# Substitutions in a nanobody against ribosomal protein mS41

Our target was mS41, a small ribosomal subunit protein from Mortierellaceae fungi, or possibly one domain of it.

The target sequence: MNTTTVRCLARIPTGARSLHGGVSMKPVPAPRGSIQDPATFLTKIGRNSVQLADKFKSWDHLFTATTAEMKTEMALSIKQRRWILNWREKYRQGVDLYDIPLKPPKKKTK

The starting nanobody: QVQLQESGGGLVQAGGSLRLSCAASGSIYNIDGMGWYRQAPGKQREFVAISADGQNVPAGSVKGRFTISRDNAKNTVYLQMNSLEPEDTAVYYCNVHDSYGNYWGQGTQVTVSA

In silico complex, binder last:
């Protein structure tokens, strides 16, 4: 029983439930520069993602929403989910979203 | 520095209409988006609408009743609020972001009486 087996493992106190239940283990980054809210974030990543601005309730929610939540409760398409997941991970890693042709100065020094 | 001038709030009866305006001036560098948020007493600030990336996006709760529009030549965003309900009572904040900054107005009160 695939579902039962997965749920049994997820109920074992092995640490972070987010590894199995869909809450991200990764930190929520502090907002940087002009990116202070989900609507701004979604504007900067393009592909009409700003149309999803009302789906994310907070900055924290933008970074903790799971793939399952995005698919079922928020009804995001697979393309929308992949695009948002990709860019929020890039943002966590320090990639700036200003999309100015100049390289962002970020934590990397030049 | 950036200044935001909000106007158009006030008291209106349920079913009525209001139009909010927000003009941005000062040292603004390529506005990316202009929008509106609101905050009712005792509640968290809530997204209302944004005009960005060539799109006008209302929150689902106000879709069909509120229309956002923007005059890029004047750096001004408008929120046309129709069919107002008492639940729309809040302080409405203009939000503007450009290449380098994110700016908030001081807020304008909208009160919808039953």
């Amino acid at each position: 029983m695939n579902t039962t087996t997965v749920r049994c493992l997820a109920r074992i106190p092995t640490g972070a439930r987010s590894l199995h239940g869909g809450v991200s283990m990764k930190p929520v980054p502090a907002p940087r520069g002009s990116i202070q809210d989900p609507a701004t974030f979604l504007t900067k990543i393009g592909r009409n993602s700003v149309q999803l601005a009302d789906k994310f309730k907070s900055w924290d929610h933008l970074f903790t929403a799971t793939t399952a939540e995005m698919k079922t409760e928020m009804a995001l398409s697979i393309k929308q989910r992949r695009w948002i997941l990709n860019w929020r991970e890039k943002y966590r890693q320090g990639v700036d979203l200003y999309d100015i042709p100049l390289k962002p100065p970020k934590k990397k020094t030049k | 520095q950036v200044q935001l001038q909000e106007s158009g709030g006030g008291l209106v009866q349920a079913g009525g209409s209001l139009r909010l305006s927000c003009a941005a001036s000062g040292s603004i560098y390529n506005i990316d988006g202009m929008g509106w948020y609101r905050q009712a007493p005792g509640k968290q600030r809530e997204f209302v609408a944004i005009s960005a990336d060539g799109q006008n996006v209302p929150a689902g709760s106000v879709k069909g009743r509120f229309t956002i529009s923007r005059d890029n030549a004047k750096n001004t965003v408008y929120l046309q609020m129709n069919s107002l309900e008492p639940e729309d009572t809040a302080v409405y904040y203009c939000n503007v972001h450009d290449s380098y900054g994110n700016y908030w107005g001081q807020g304008t009160q909208v009160t919808v009486s039953a």

Numbering runs sequentially along each chain, not by an antibody scheme. The target's site combined helical residues A39, T40, T43, K44, V50, Q51, A53 and D54 with loop residues S34, Q36, D37, N48 and Y98.

Every structure and outcome here was computed, and none was tested experimentally. Each mutant was built on the best nanobody so far, the baseline, and compared with it.

## N95F and S99Q

We began in the binder's CDR3, where N95 had no lasting target contact and S99 grazed the target's K44 and Y98. For this binder, N95F with S99Q was predicted to be binding-neutral, so the baseline stayed. F95 only brushed the target's A39 and T40, and Q99 remained as peripheral as the serine.

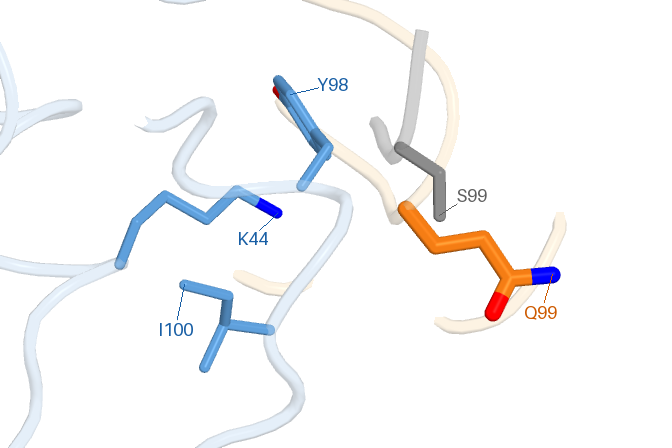
S99Q beside the target's K44, Y98 and I100, with the old side chain gray, the new one orange and target residues blue. The close-ups each come from a single predicted structure, whose polar contacts are dashed; the description keeps to bonds found in a majority of the models.

## A52T

Consider A52T, at a CDR2 alanine resting against the target's V50. Predicted affinity was lowered, and we kept the alanine. The mutant could not be placed reliably; perhaps a branched side chain was too bulky here.

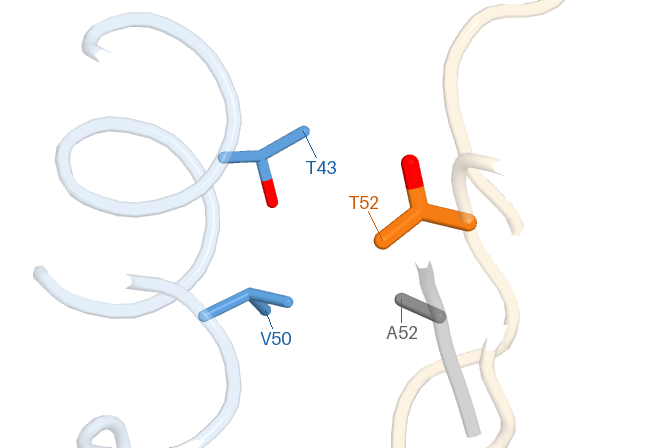
A52T with the target's T43 and V50.

## A59N

The binder's A59, in CDR2, lightly touched the target's D54. With A59N, modelled binding held about steady, and the baseline stood. The mutant's placement was uncertain, so no contact could explain the result.

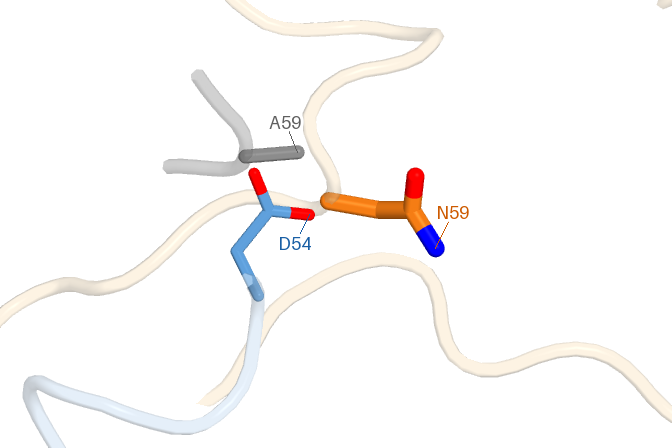
A59N with the target's D54.

## P58Q and S99D

The binder's P58 also skimmed the target's D54, while S99 lay by the target's K44 and Y98. With P58Q and S99D engineered in, the target was predicted to find a looser partner. We dropped both. Without a trustworthy pose, neither the lost proline rigidity nor the added charge could be blamed.

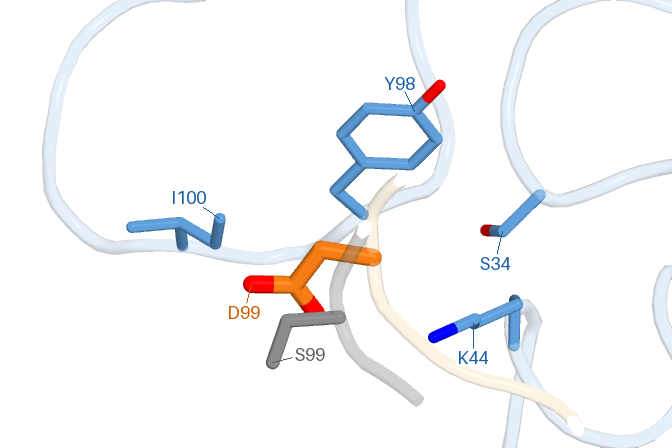
S99D, laid onto the baseline's pose, with the target's S34, K44, Y98 and I100.

## D32N and D98N

In CDR1, the binder's D32 formed a salt bridge with the target's K44, which CDR3's D98 just reached. For this binder, D32N with D98N came out binding-neutral in the prediction, and neither was kept. N32 hydrogen-bonded to K44, as did the backbone of N98, so neutral bonds apparently could stand in for the charge pair.

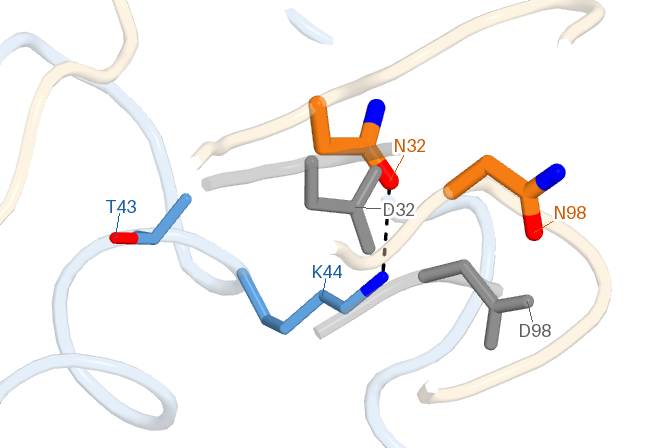
D32N and D98N with the target's T43 and K44.

## D32N and S99G

Now consider D32N with S99G, changing the binder's salt-bridge partner for the target's K44 and the serine nearby. Computed affinity was neither clearly raised nor lowered, leaving the baseline in place. No dependable pose emerged, so this was only weak evidence that the bridge was dispensable.

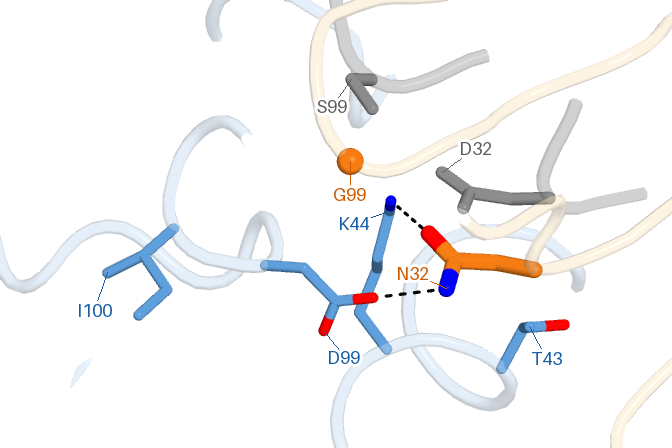
D32N and S99G with the target's T43, K44, D99 and I100.

## N30R and H97F

The binder's N30, in CDR1, made no sustained contact, while H97, in CDR3, lay against the target's T40 and T43. With N30R and H97F, predicted binding improved greatly, and this became the baseline.

R30 stayed unengaged, F97 covered the same threonines, and the binder's D98 gained a backbone hydrogen bond to the target's S34. A nonpolar ring plausibly suited the threonine methyl groups better, although the pairing left the credit unassigned.

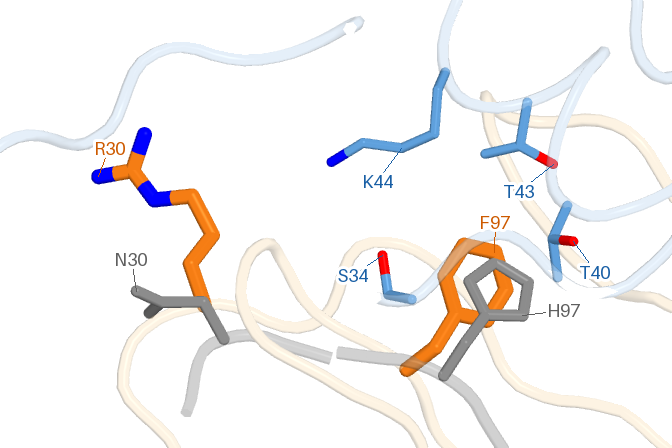
H97F and N30R with the target's S34, T40, T43 and K44.

## N95F

In this baseline, the binder's N95 brushed the target's Q36. With N95F engineered in alone, the target was expected to find a far looser partner, so asparagine stayed. F95 only grazed the target's T40, which explained little. It had been tolerated alongside S99Q and H97, so perhaps it now crowded the binder's F97.

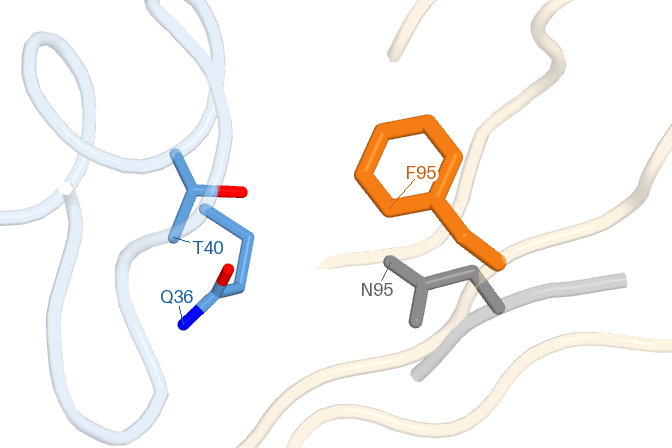
N95F with the target's Q36 and T40.

## D53Y and P58W

In CDR2, the binder's D53 hydrogen-bonded to the backbone of the target's N48, and P58 skimmed the target's D54. For this binder, D53Y with P58W was predicted to hinder binding severely, and we discarded both. The pose was unresolved, but two large rings may have been more than this loop could accommodate.

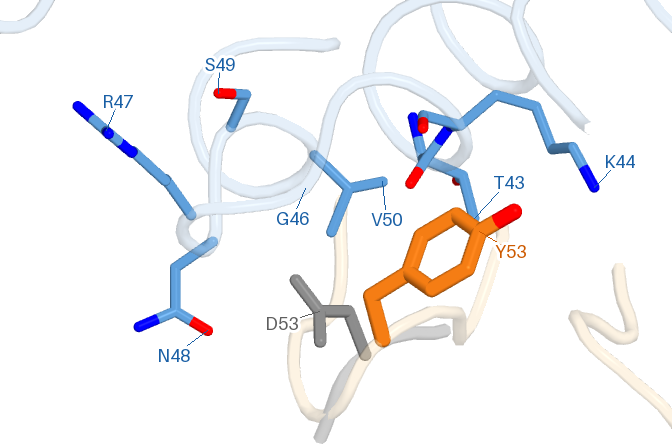
D53Y, laid onto the baseline's pose, with the target's T43, K44 and G46 through V50.

## S99R

Consider S99R, at a binder serine in only glancing contact with the target's S34, K44 and Y98. Predicted affinity was raised, giving us a new baseline.

R99 lay against the target's Y98, made a salt bridge with the target's D99, and hydrogen-bonded through its backbone to S34. The binder's D32 and D98 also engaged Y98, though its D53 lost the bond to the target's N48. Arginine's reach and positive charge probably suited this aromatic, acidic patch.

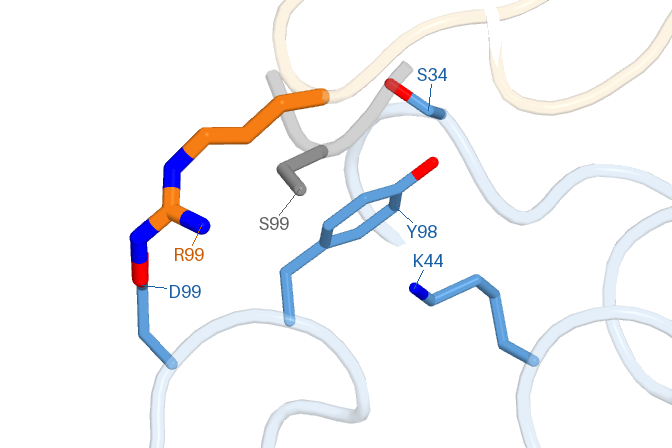
S99R with the target's S34, K44, Y98 and D99.

## D53N and Q55L

The binder's D53 now only skirted the target's T43, G46 and N48. Its CDR2 neighbor Q55 leaned on the target's N48, V50 and Q51, hydrogen-bonding to N48 and Q51. With D53N and Q55L, modelled binding improved, and we carried both forward.

N53 hydrogen-bonded to the backbone of the target's T43, while L55 kept the glutamine's packing without its hydrogen bonds. Either the new bond or a greasier cover for V50 could have been responsible.

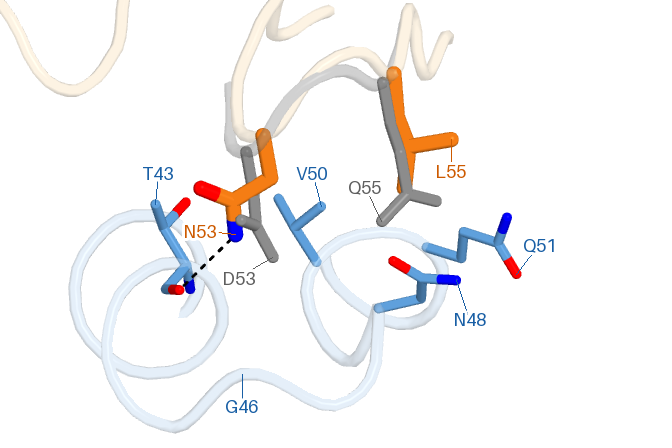
Q55L and D53N with the target's T43, G46, N48, V50 and Q51.

## F97K

The binder's F97 sat across the target's T40 and T43. With F97K engineered in, the target was predicted to find a much looser partner, so phenylalanine stayed.

K97 touched and hydrogen-bonded to T40 but left T43, and the binder's D32 lost the target's Y98. One hydrogen bond apparently could not replace a broad nonpolar face, and the target's nearby K44 may have disfavored another positive charge.

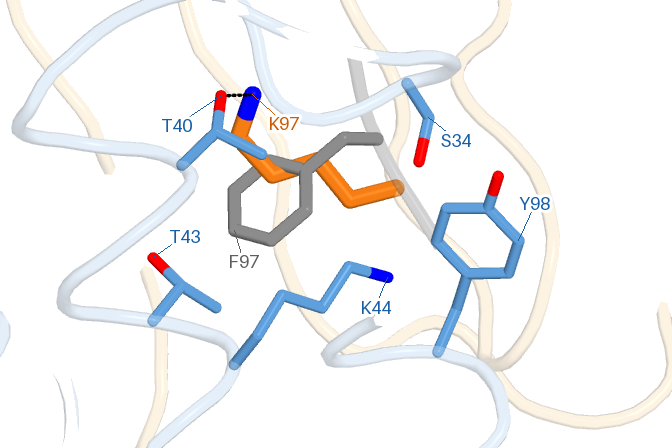
F97K with the target's S34, T40, T43, K44 and Y98.

## F97H and R99D

Here the binder's F97 covered the target's threonines, and R99 engaged the target's S34 and Y98. For this binder, F97H with R99D was computed to hinder binding greatly, and both were set aside.

H97 still met both threonines, but the new aspartate made only fleeting contacts, and the binder's D32 and D98 lost their bonds to the target's Y98. Either the more polar ring or the reversed charge may have cost it.

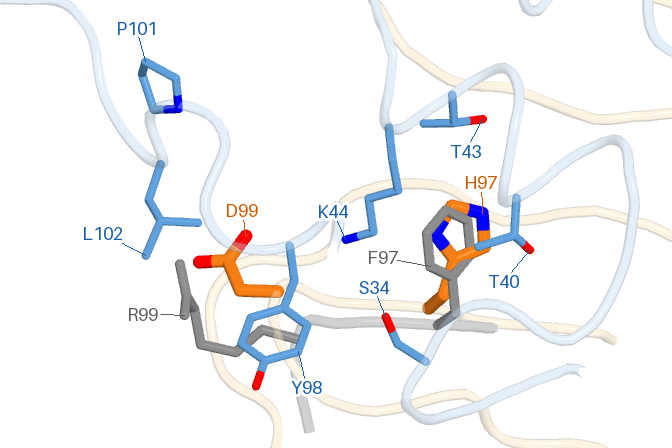
F97H and R99D with the target's S34, T40, T43, K44, Y98, P101 and L102.

## L55Q and R99D

Consider L55Q with R99D, replacing the binder's leucine on the target's N48, V50 and Q51, and its arginine at the target's S34 and Y98. Predicted affinity was lowered, and the baseline stood.

The pose shifted, and Q55 kept only V50. The binder's D99 formed a salt bridge with the target's K44 and contacted target residues Y98 through I100, but that put it close to the target's own D99. Repulsion and reduced packing were both plausible causes.

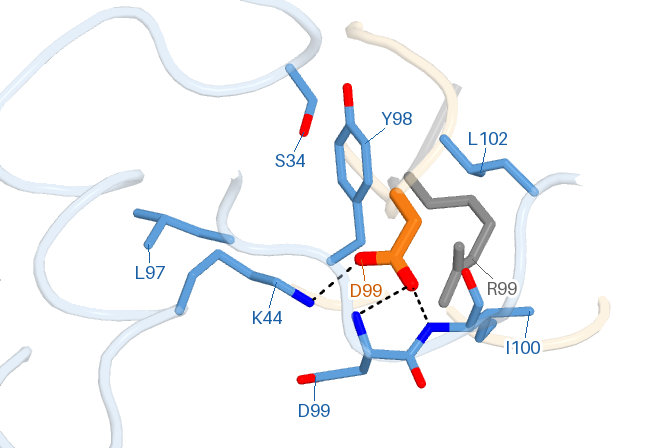
R99D with the target's S34, K44, L97, Y98, D99, I100 and L102.

## A59G and N95I

The binder's A59 and N95 grazed the target's D54 and D37, respectively. With A59G and N95I, modelled binding deteriorated sharply, and we kept neither.

G59 still grazed D54, and I95 found no lasting partner. The binder shifted, its D32 leaving the target's Y98 and its F47 leaving D54. One or both original residues may have supported the binder's shape.

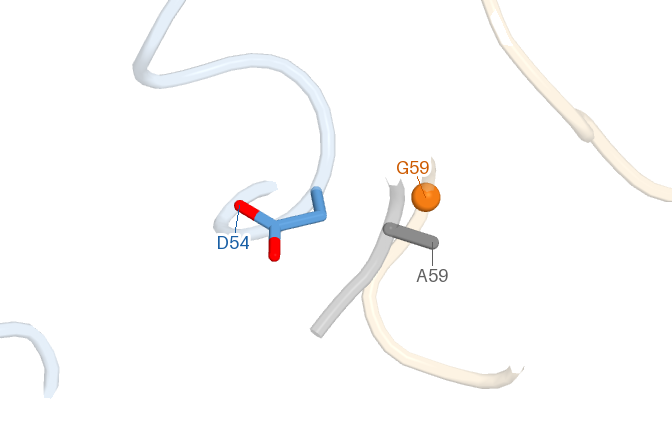
A59G with the target's D54.

## A59R and G101D

The binder's A59 bordered the target's D54, and in CDR3 the backbone of G101 hydrogen-bonded to the target's S34. With A59R and G101D engineered in, the target was expected to find a looser partner, so the baseline remained.

R59 formed no salt bridge with D54, and D101 merely brushed S34. The binder's Y100 picked up a backbone bond to S34, but its D98 lost one to the target's Y98. Replacing glycine may have distorted the loop, though A59R could have contributed.

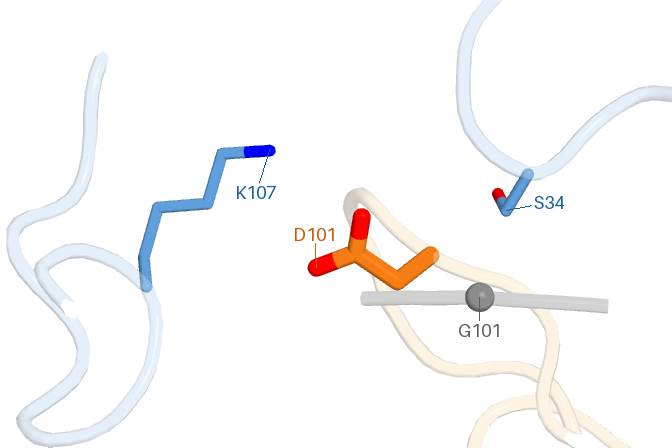
G101D with the target's S34 and K107.

## The resulting nanobody

The best design carried N30R, D53N, Q55L, H97F and S99R. It was predicted to bind far better than the start, with a confidently modelled interface.

Its sequence: QVQLQESGGGLVQAGGSLRLSCAASGSIYRIDGMGWYRQAPGKQREFVAISANGLNVPAGSVKGRFTISRDNAKNTVYLQMNSLEPEDTAVYYCNVFDRYGNYWGQGTQVTVSA

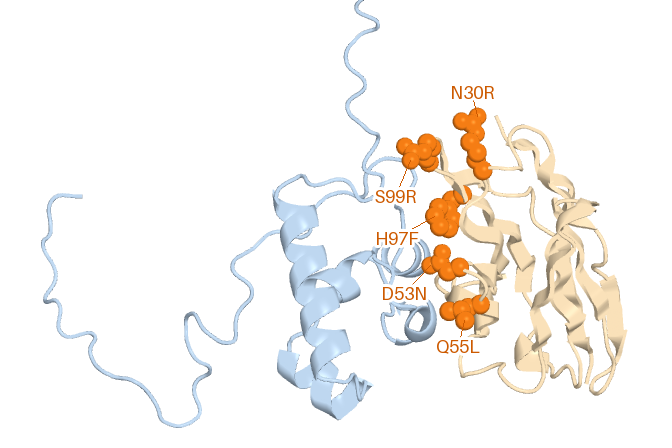
The whole final complex, with the target pale blue, the binder pale orange and the substituted side chains as orange spheres.

So what did this target want? The predictions favored a nonpolar ring at binder position 97, over the target's T40 and T43, and arginine at 99, against the target's Y98, which the binder's D32 also engaged. The target's V50 was covered by the binder's I50, L55 and V57, with small A52 and hydrogen-bonding N53 beside the target's T43.

The binder's framework contributed too: F47 lay on the target's A39, A53 and D54, and Y37 hydrogen-bonded to the target's D37. The binder's D98, R99, G101 and N102 all bonded to the target's S34, mostly through their backbones.

The predictions argued against threonine at binder position 52, lysine at 97, and phenylalanine at 95 alongside F97. Less firmly, since these came in pairs, they disfavored aspartate at 99 or 101, isoleucine at 95, large rings at 53 and 58, and replacing P58.